Scientist: The target is YbgC, a bacterial acyl-CoA thioesterase. Where does our 94-residue minibinder sit on it?

Colleague: Along an exposed strand and over neighbouring loops. Both the structures and the binding outcomes here are computed predictions, not measurements.

Scientist: The target sequence is MNAETDRFLAVTLDVRVSTYDIDYAGHVSNISYFRWLEDMRLKILEEYFPLDELMQEGYMPILAGSQIKYKRAIRLFDKPKGEMWISDITAATMTFTGRFLVNGEVCTEASHQGLFISSTTARPCRLPPRIVEAYKTWQEKK

The starting binder is GRAEDFVAKVRRLARKALAADRDGLSEEAAEAIREILMRLMNRLSKIEADDFPEVMTVTVERNGRSYLAIVGEDTLSFYVLDDDDGPGELLLRV

A model of the two together, with the target as the first chain:
Amino acid sequence: MNAETDRFLAVTLDVRVSTYDIDYAGHVSNISYFRWLEDMRLKILEEYFPLDELMQEGYMPILAGSQIKYKRAIRLFDKPKGEMWISDITAATMTFTGRFLVNGEVCTEASHQGLFISSTTARPCRLPPRIVEAYKTWQEKK
Amino acid sequence: GRAEDFVAKVRRLARKALAADRDGLSEEAAEAIREILMRLMNRLSKIEADDFPEVMTVTVERNGRSYLAIVGEDTLSFYVLDDDDGPGELLLRV
């Protein structure tokens, strides 16, 4: 049930916490979490729907929804594991569910919604059809 | 806290959107906006104190069209996307 067929386009990230990620309280700063989450979203796109090809077709990705729950702070000597997958697709939006784990414990939960802007009009547009079709195909085999 | 401030902001914008619902919109678009606002309020009720919300989107599908709301920093914008690859059209912004 928790095999690769249970999550659409799952990726992982081994996070290396650096001193520049740490705020004055000894905790990872919010901006570092956002950067790591973006790295995972980009990893999903690069592996399955190359961003350079999408942008050449006139699709510009934007982050249109963001919710992060900080259950436990990540600290300098932790070795966090990032996980992310696409948990929902509509005609216009993709939902990315993300997590960071330290020693197997979930420290952070995230839900990000992405959409595409037409580079010509600067207005939101439907998701590239190949993304929607890939999700439908995955749902039929699940 | 931040979650409470976000919820209060979105509720204020939603009230403005209800009051701004006007004669320039088709009946379908007006119904879609009302449904979006209902879903938005339901999503807000599920936000917990330790959440860190920044932006939010809600979509509704009707008759092959997608209606999309985006909660921005100080705005709530509604778009319609036809069933082709054309750009979305702004219906309402508050």
């Amino acid at each position: 049930m928790n095999a690769e067929t249970d999550r659409f386009l799952a990726v992982t990230l081994d996070v290396r916490v650096s001193t520049y990620d740490i705020d004055y309280a000894g905790h990872v700063s919010n901006i570092s979490y956002f950067r790591w989450l973006e790295d995972m979203r980009l990893k999903i796109l690069e592996e399955y729907f190359p961003l350079d090809e999408l942008m050449q077709e006139g699709y510009m990705p934007i982050l249109a929804g963001s919710q992060i729950k900080y259950k436990r702070a990540i600290r300098l000597f932790d070795k966090p594991k990032g996980e992310m997958w696409i948990s929902d697709i509509t005609a216009a939006t993709m939902t990315f569910t993300g997590r960071f784990l330290v020693n197997g414990e979930v420290c952070t939960e995230a839900s990000h919604q992405g959409l595409f802007i037409s580079s010509t009009t600067a207005r939101p547009c439907r998701l590239p059809p190949r993304i929607v079709e890939a999700y439908k195909t995955w749902q039929e085999k699940k | 806290g931040r979650a409470e401030d976000f919820v209060a902001k979105v509720r204020r914008l939603a009230r403005k959107a209800l009051a701004a619902d006007r004669d320039g919109l088709s009946e379908e678009a007006a119904e879609a906006i009302r449904e979006i606002l209902m879903r938005l309020m339901n999503r807000l009720s599920k936000i917990e104190a330790d959440d860190f919300p920044e932006v939010m989107t809600v979509t509704v599908e009707r008759n092959g069209r997608s209606y999309l709301a985006i909660v921005g920093e100080d705005t709530l914008s509604f778009y319609v996307l036809d069933d082709d690859d054309g750009p979305g059209e702004l219906l309402l912004r508050v």

How do they meet?

Colleague: The binder's first strand pairs with the target's backbone at S66 and I68, next to acidic binder residues that reach target K69. Its other strands cover target L115 and the loop from T121 to R126. This design is the current lead, and each swap changes the binder.

Scientist: Tell me whether L81D leaves binding better or worse.

Colleague: Worse, in the prediction. Leucine, on the binder's third strand, rests against target A92, C125 and R126. With aspartate there is no reliable pose. A short, charged group probably cannot replace that nonpolar cover, even near an arginine.

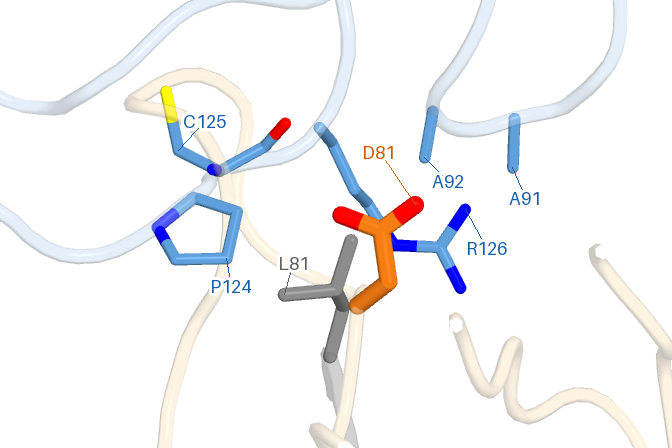
L81D laid onto the earlier pose near target A92, C125 and R126, with the old side chain gray, the new one orange and target residues blue. These views use one predicted model apiece and draw its polar contacts as dashes; some don't hold up in repeat predictions, and the text doesn't count them.

Scientist: I'm curious whether L68Q holds the target more firmly.

Colleague: No, less firmly, as modelled. This second-strand leucine lies against target L115 and P124, and the glutamine variant finds no convincing placement. Its amide likely lacks partners on that greasy patch.

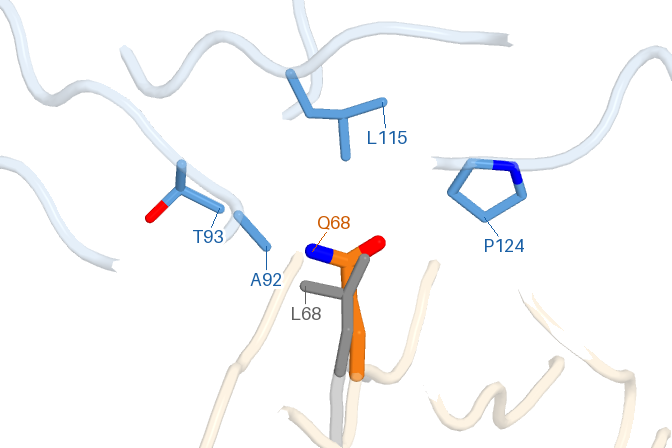
L68Q beside target A92, T93, L115 and P124.

Scientist: Does E48D impair binding?

Colleague: No, predicted binding is intact. Either acid forms a salt bridge from this binder loop to target K69, so the shorter reach seems sufficient. The lead keeps glutamate.

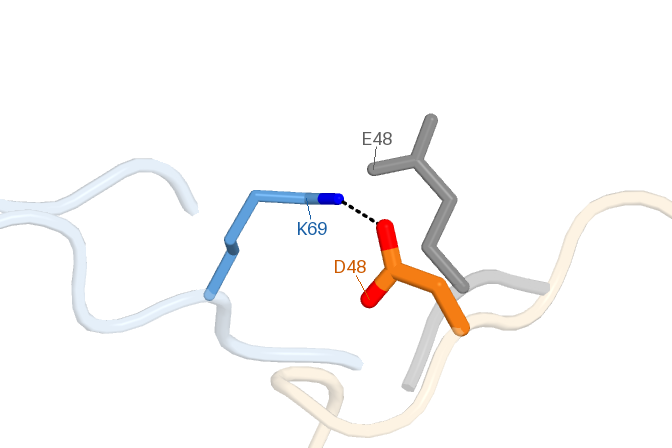
E48D beside target K69.

Scientist: True or false: Y79R strengthens binding.

Colleague: False; computed binding weakens. The third-strand tyrosine leans on target P124, while arginine leaves the pose uncertain. Aromatic rings suit proline, and a flexible, charged chain is probably a poor substitute.

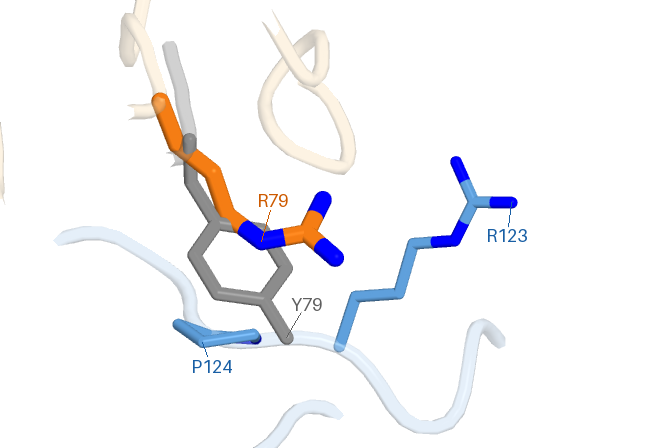
Y79R near target R123 and P124.

Scientist: Is G88W better or worse than the current lead?

Colleague: It is predicted to be worse. Glycine, on the binder's fourth strand, makes a backbone hydrogen bond with target P124. Tryptophan gives no dependable pose, perhaps because its bulk keeps the backbones apart.

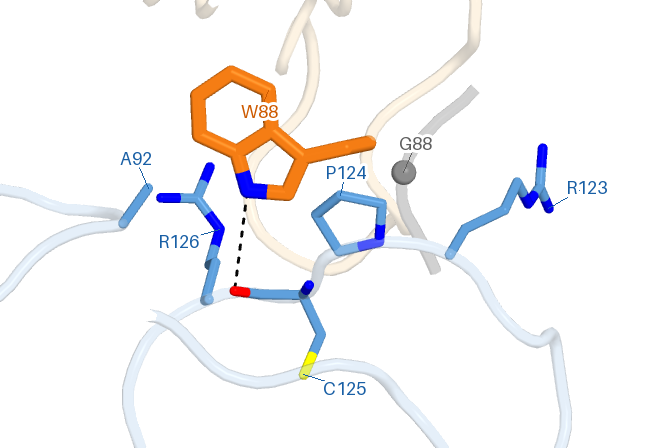
G88W near target P124, C125 and R126.

Scientist: Would R65K give a firmer hold?

Colleague: No, it is modelled as just as firm. Both side chains only graze target R126 from the second strand, and both are positive. Binder L81 loses touch with target A92, at no evident cost. Arginine stays.

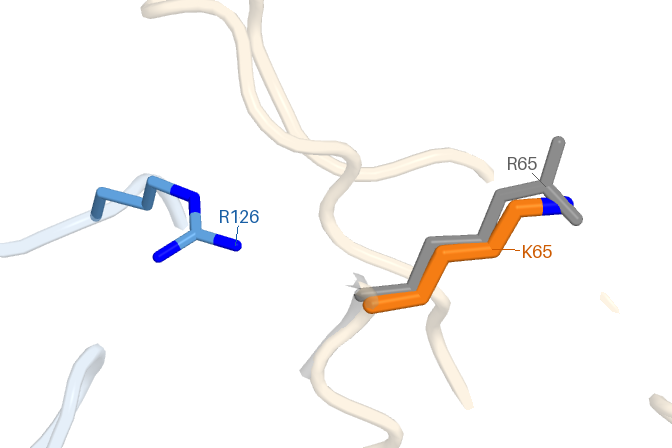
R65K beside target R126.

Scientist: Does V55G harm binding?

Colleague: No, predicted binding improves greatly. The first-strand valine sits against target A64, G65 and S66, with a backbone hydrogen bond to S66. Glycine gives these up, and its backbone bonds to target Q67. Binder D50 gains a salt bridge to target K69, binder T59 meets target T90, and binder S66 hydrogen-bonds to target R126, although binder F52 leaves target F34.

Removing the side chain may let the strand settle in a way that benefits the wider interface. This variant becomes the current lead.

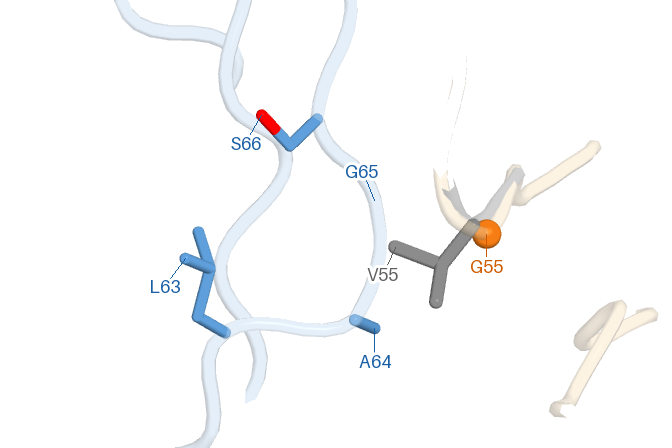
V55G beside target L63, A64, G65 and S66.

Scientist: True or false: Y79L improves on that lead.

Colleague: False; modelled binding is weaker. Leucine still touches target P124, but binder L68 no longer does, and binder S66 loses its bond to target R126. Binder F52 regains target F34 and binder E61 bonds to the backbone of target A91, without making up the difference. A flat ring may support this region better than a branched chain.

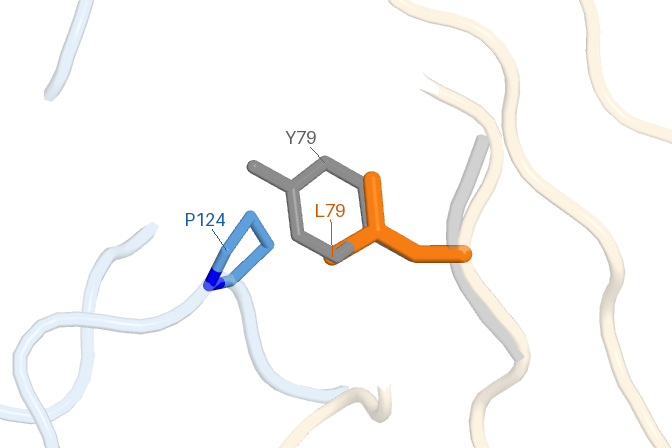
Y79L beside target P124.

Scientist: Tell me how D51E compares.

Colleague: It is predicted to bind better. The loop aspartate forms a salt bridge with target K69, whereas glutamate lies against that lysine, and binder M56 gains contact with target Q67. The longer chain may fit better, though these contacts don't fully explain the gain. E51 joins G55 in the current lead.

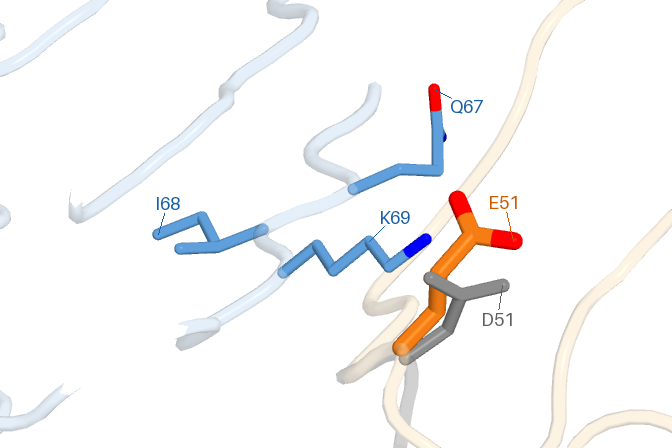
D51E near target Q67, I68 and K69.

Scientist: I wonder whether P87V leaves the target more firmly bound.

Colleague: Yes, more firmly, by the prediction. Both residues rest against target T121 and R123 from the fourth strand, but the surroundings shift. Binder T57, L68 and I70 gain packing with target T93, A92 and P124, respectively. Binder G64 and D82 lose backbone bonds to target R126, and binder L81 leaves target C125. Dropping proline's constraint plausibly lets the sheet seat better. V87 is carried into the lead.

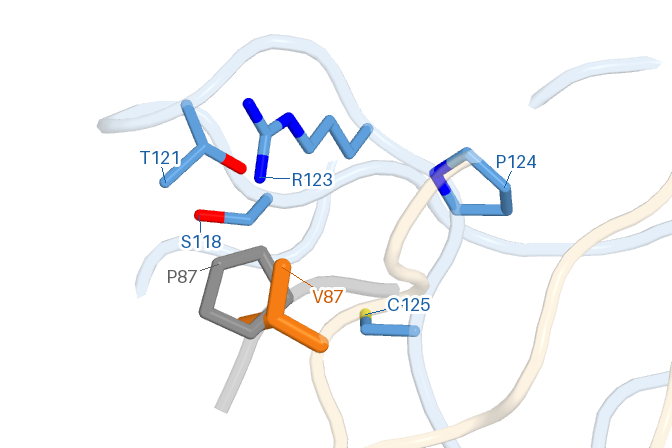
P87V near target T121, R123 and P124.

Scientist: Does G88I impair binding?

Colleague: Yes, severely, in the model. Isoleucine presses on target P124 and C125, but glycine's backbone bond to P124 disappears. Binder L68 loses target A92, binder I70 loses P124, and binder S66 loses target R126, despite new bonds to that arginine from binder L81 and D83. As with tryptophan, a side chain seems to obstruct the close backbone approach.

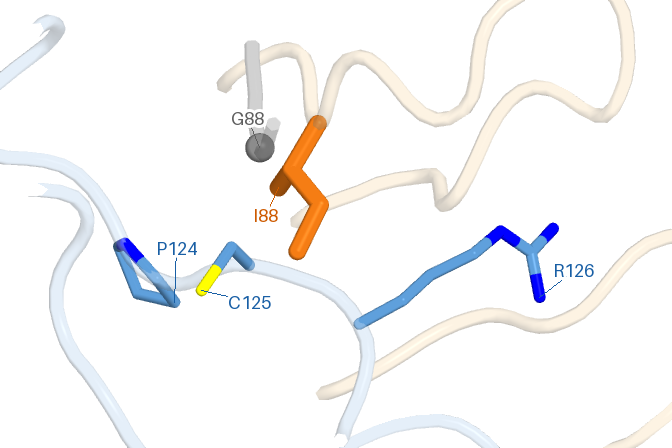
G88I beside target P124, C125 and R126.

Scientist: True or false: L81Y strengthens binding.

Colleague: False; it is expected to weaken. In the current lead, leucine touches target A91 and R126. Tyrosine spreads across target A92, P124, C125 and R126, but binder T57, L68 and I70 lose the packing that came with V87. The larger ring may prop the sheet away.

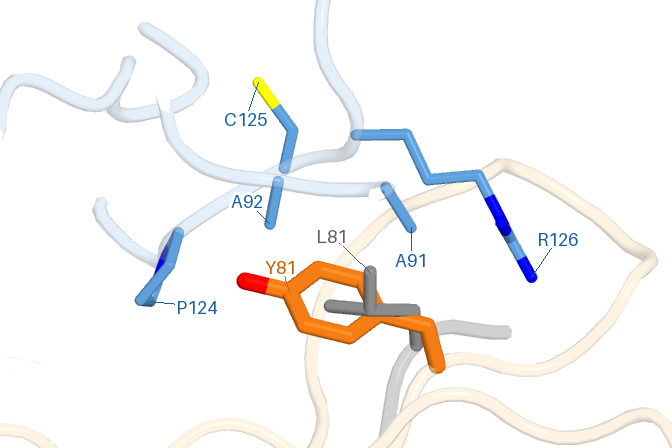
L81Y near target A91, A92, P124, C125 and R126.

Scientist: Does V87Q come out better or worse?

Colleague: Neither; predicted binding looks about equal. Glutamine keeps contact with target T121 and trades packing on R123 for hydrogen bonds to target S118 and T121. Binder D83 and G88 gain bonds to target R126 and R123, respectively, while binder I70 leaves target P124. The position apparently accepts polar or nonpolar chemistry. The lead keeps valine.

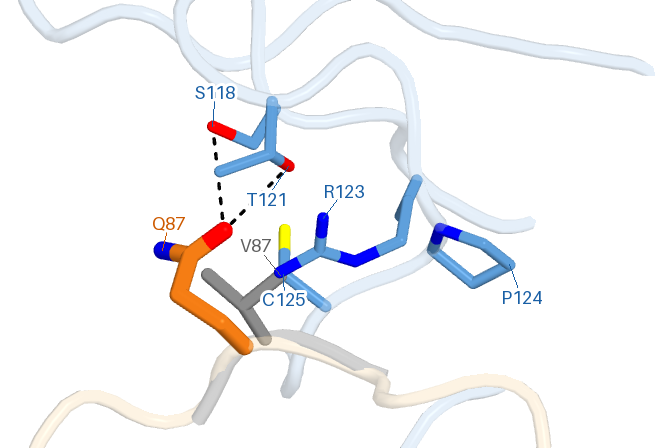
V87Q near target S118, T121 and R123.

Scientist: Is the hold any firmer with L81R?

Colleague: No, it is predicted to be far weaker. Leucine's fit against target A91 and R126 gives way to an uncertain pose. Repulsion from R126 may contribute, but aspartate and tyrosine also fare worse, suggesting a need for moderate size and nonpolar character.

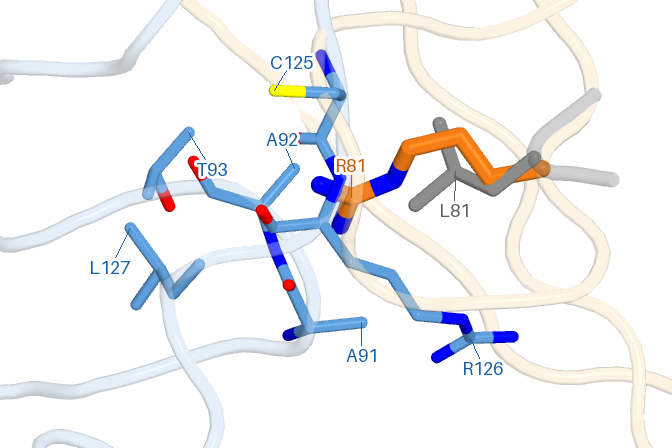
L81R laid onto the earlier pose near target A91, A92, C125 and R126.

Scientist: Does F52Y weaken binding?

Colleague: No, computed binding is preserved. Either first-strand ring lies against target Y70, and the backbone bond to target I68 remains. The added hydroxyl seems to matter little, and phenylalanine stays.

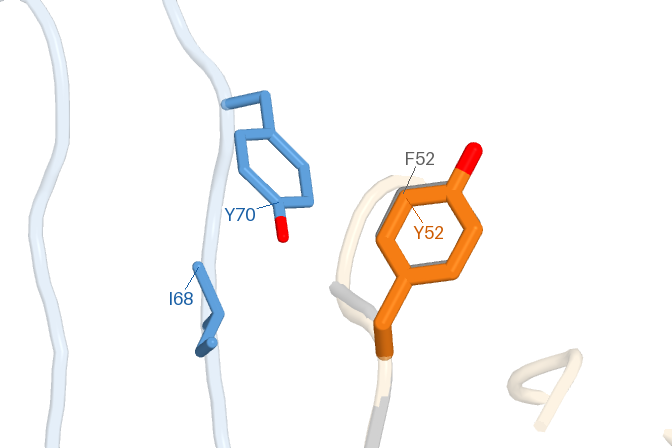
F52Y beside target I68 and Y70.

Scientist: True or false: T59S makes binding stronger.

Colleague: False; the prediction is weaker binding. Serine, like threonine, touches and hydrogen-bonds to target T90 from the first strand. Yet binder T57 loses target T93, binder L68 loses target A92, and binder I70 loses target P124, while binder L81 gains contacts with target C125 and R126. Threonine's branching may steady the strand, though the local contacts don't show why.

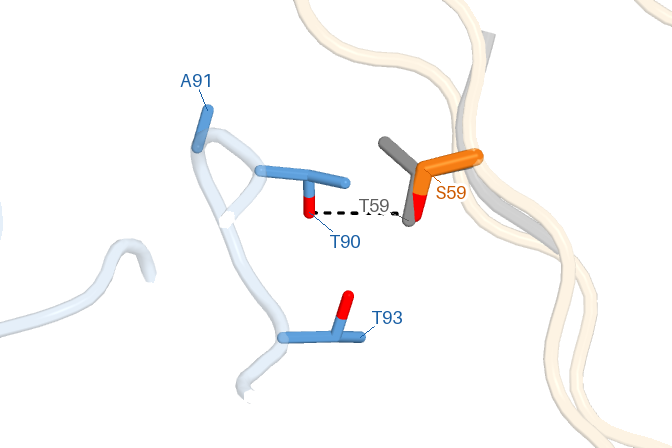
T59S near target T90, A91 and T93.

Scientist: Tell me whether Y79F is better or worse.

Colleague: Neither, as modelled. Phenylalanine covers target P124 as tyrosine does. Alongside the arginine and leucine variants, this suggests that the ring matters and the hydroxyl is dispensable. The lead retains tyrosine.

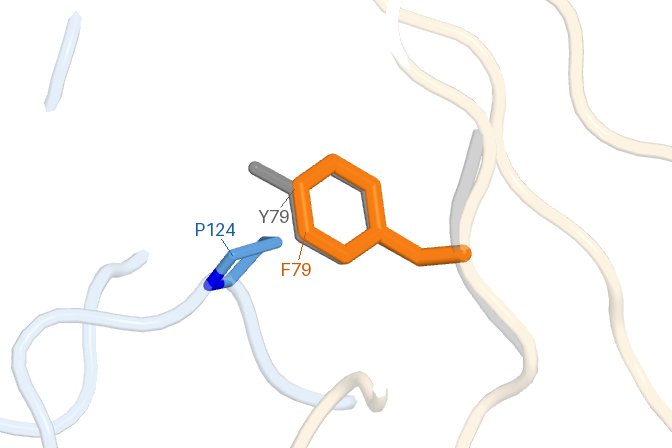
Y79F beside target P124.

Scientist: I'm curious whether G55L holds the target more firmly.

Colleague: No, far less firmly, in the prediction. Leucine keeps the backbone bond to target Q67, adds one to target S66, and lies against target L63, A64 and G65. Binder L81 and D83 also gain contacts with target A92 and R126, respectively, while binder T57 loses target T93. The contacts alone don't explain so large a drop, but valine also trails glycine, so bulk here probably hinders the strand's fit.

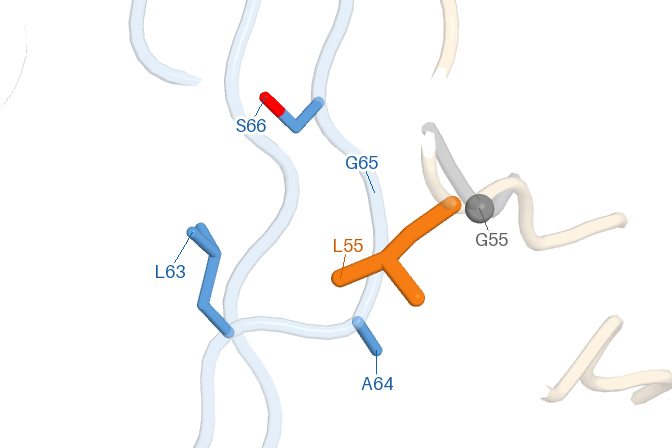
G55L beside target L63, A64, G65 and S66.

Scientist: Which design is best overall?

Colleague: The one carrying V55G, D51E and P87V. It has a confidently modelled interface and is predicted to bind far better than the start.

Its sequence is GRAEDFVAKVRRLARKALAADRDGLSEEAAEAIREILMRLMNRLSKIEADEFPEGMTVTVERNGRSYLAIVGEDTLSFYVLDDDDGVGELLLRV

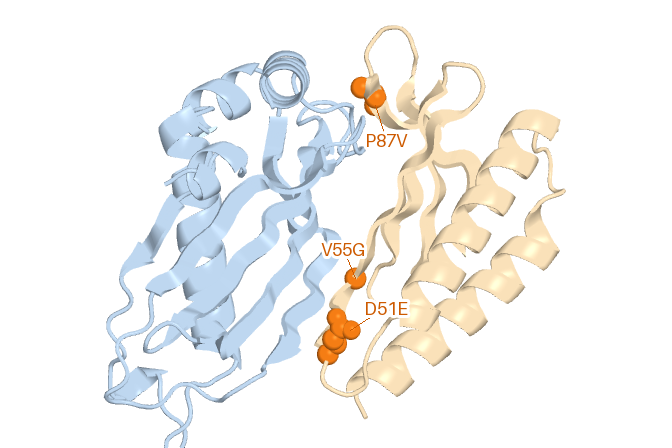
The final complex, with the target pale blue, the binder pale orange and the side chains that differ from the start as orange spheres.

Scientist: So what does this target want from a binder?

Colleague: The predictions favor backbone pairing along target A64 to I68 and at target P124 and R126, with glycine at binder positions 55 and 88. They favor nonpolar cover around target A91, A92, L115 and P124, supplied by leucines at binder 68 and 81 and an aromatic ring at 79.

Near target K69, either acid serves at binder 48, while glutamate is preferred at 51. Phenylalanine or tyrosine at binder 52 suits target Y70, and threonine at binder 59 suits target T90. At binder 87, valine is preferred to proline, and glutamine does about as well as valine.

On the binder, the predictions argue against bulk at 55 or 88, glutamine at 68, losing the ring at 79, trimming 59 to serine, and charge or a large ring at 81, even when such a swap adds contacts of its own.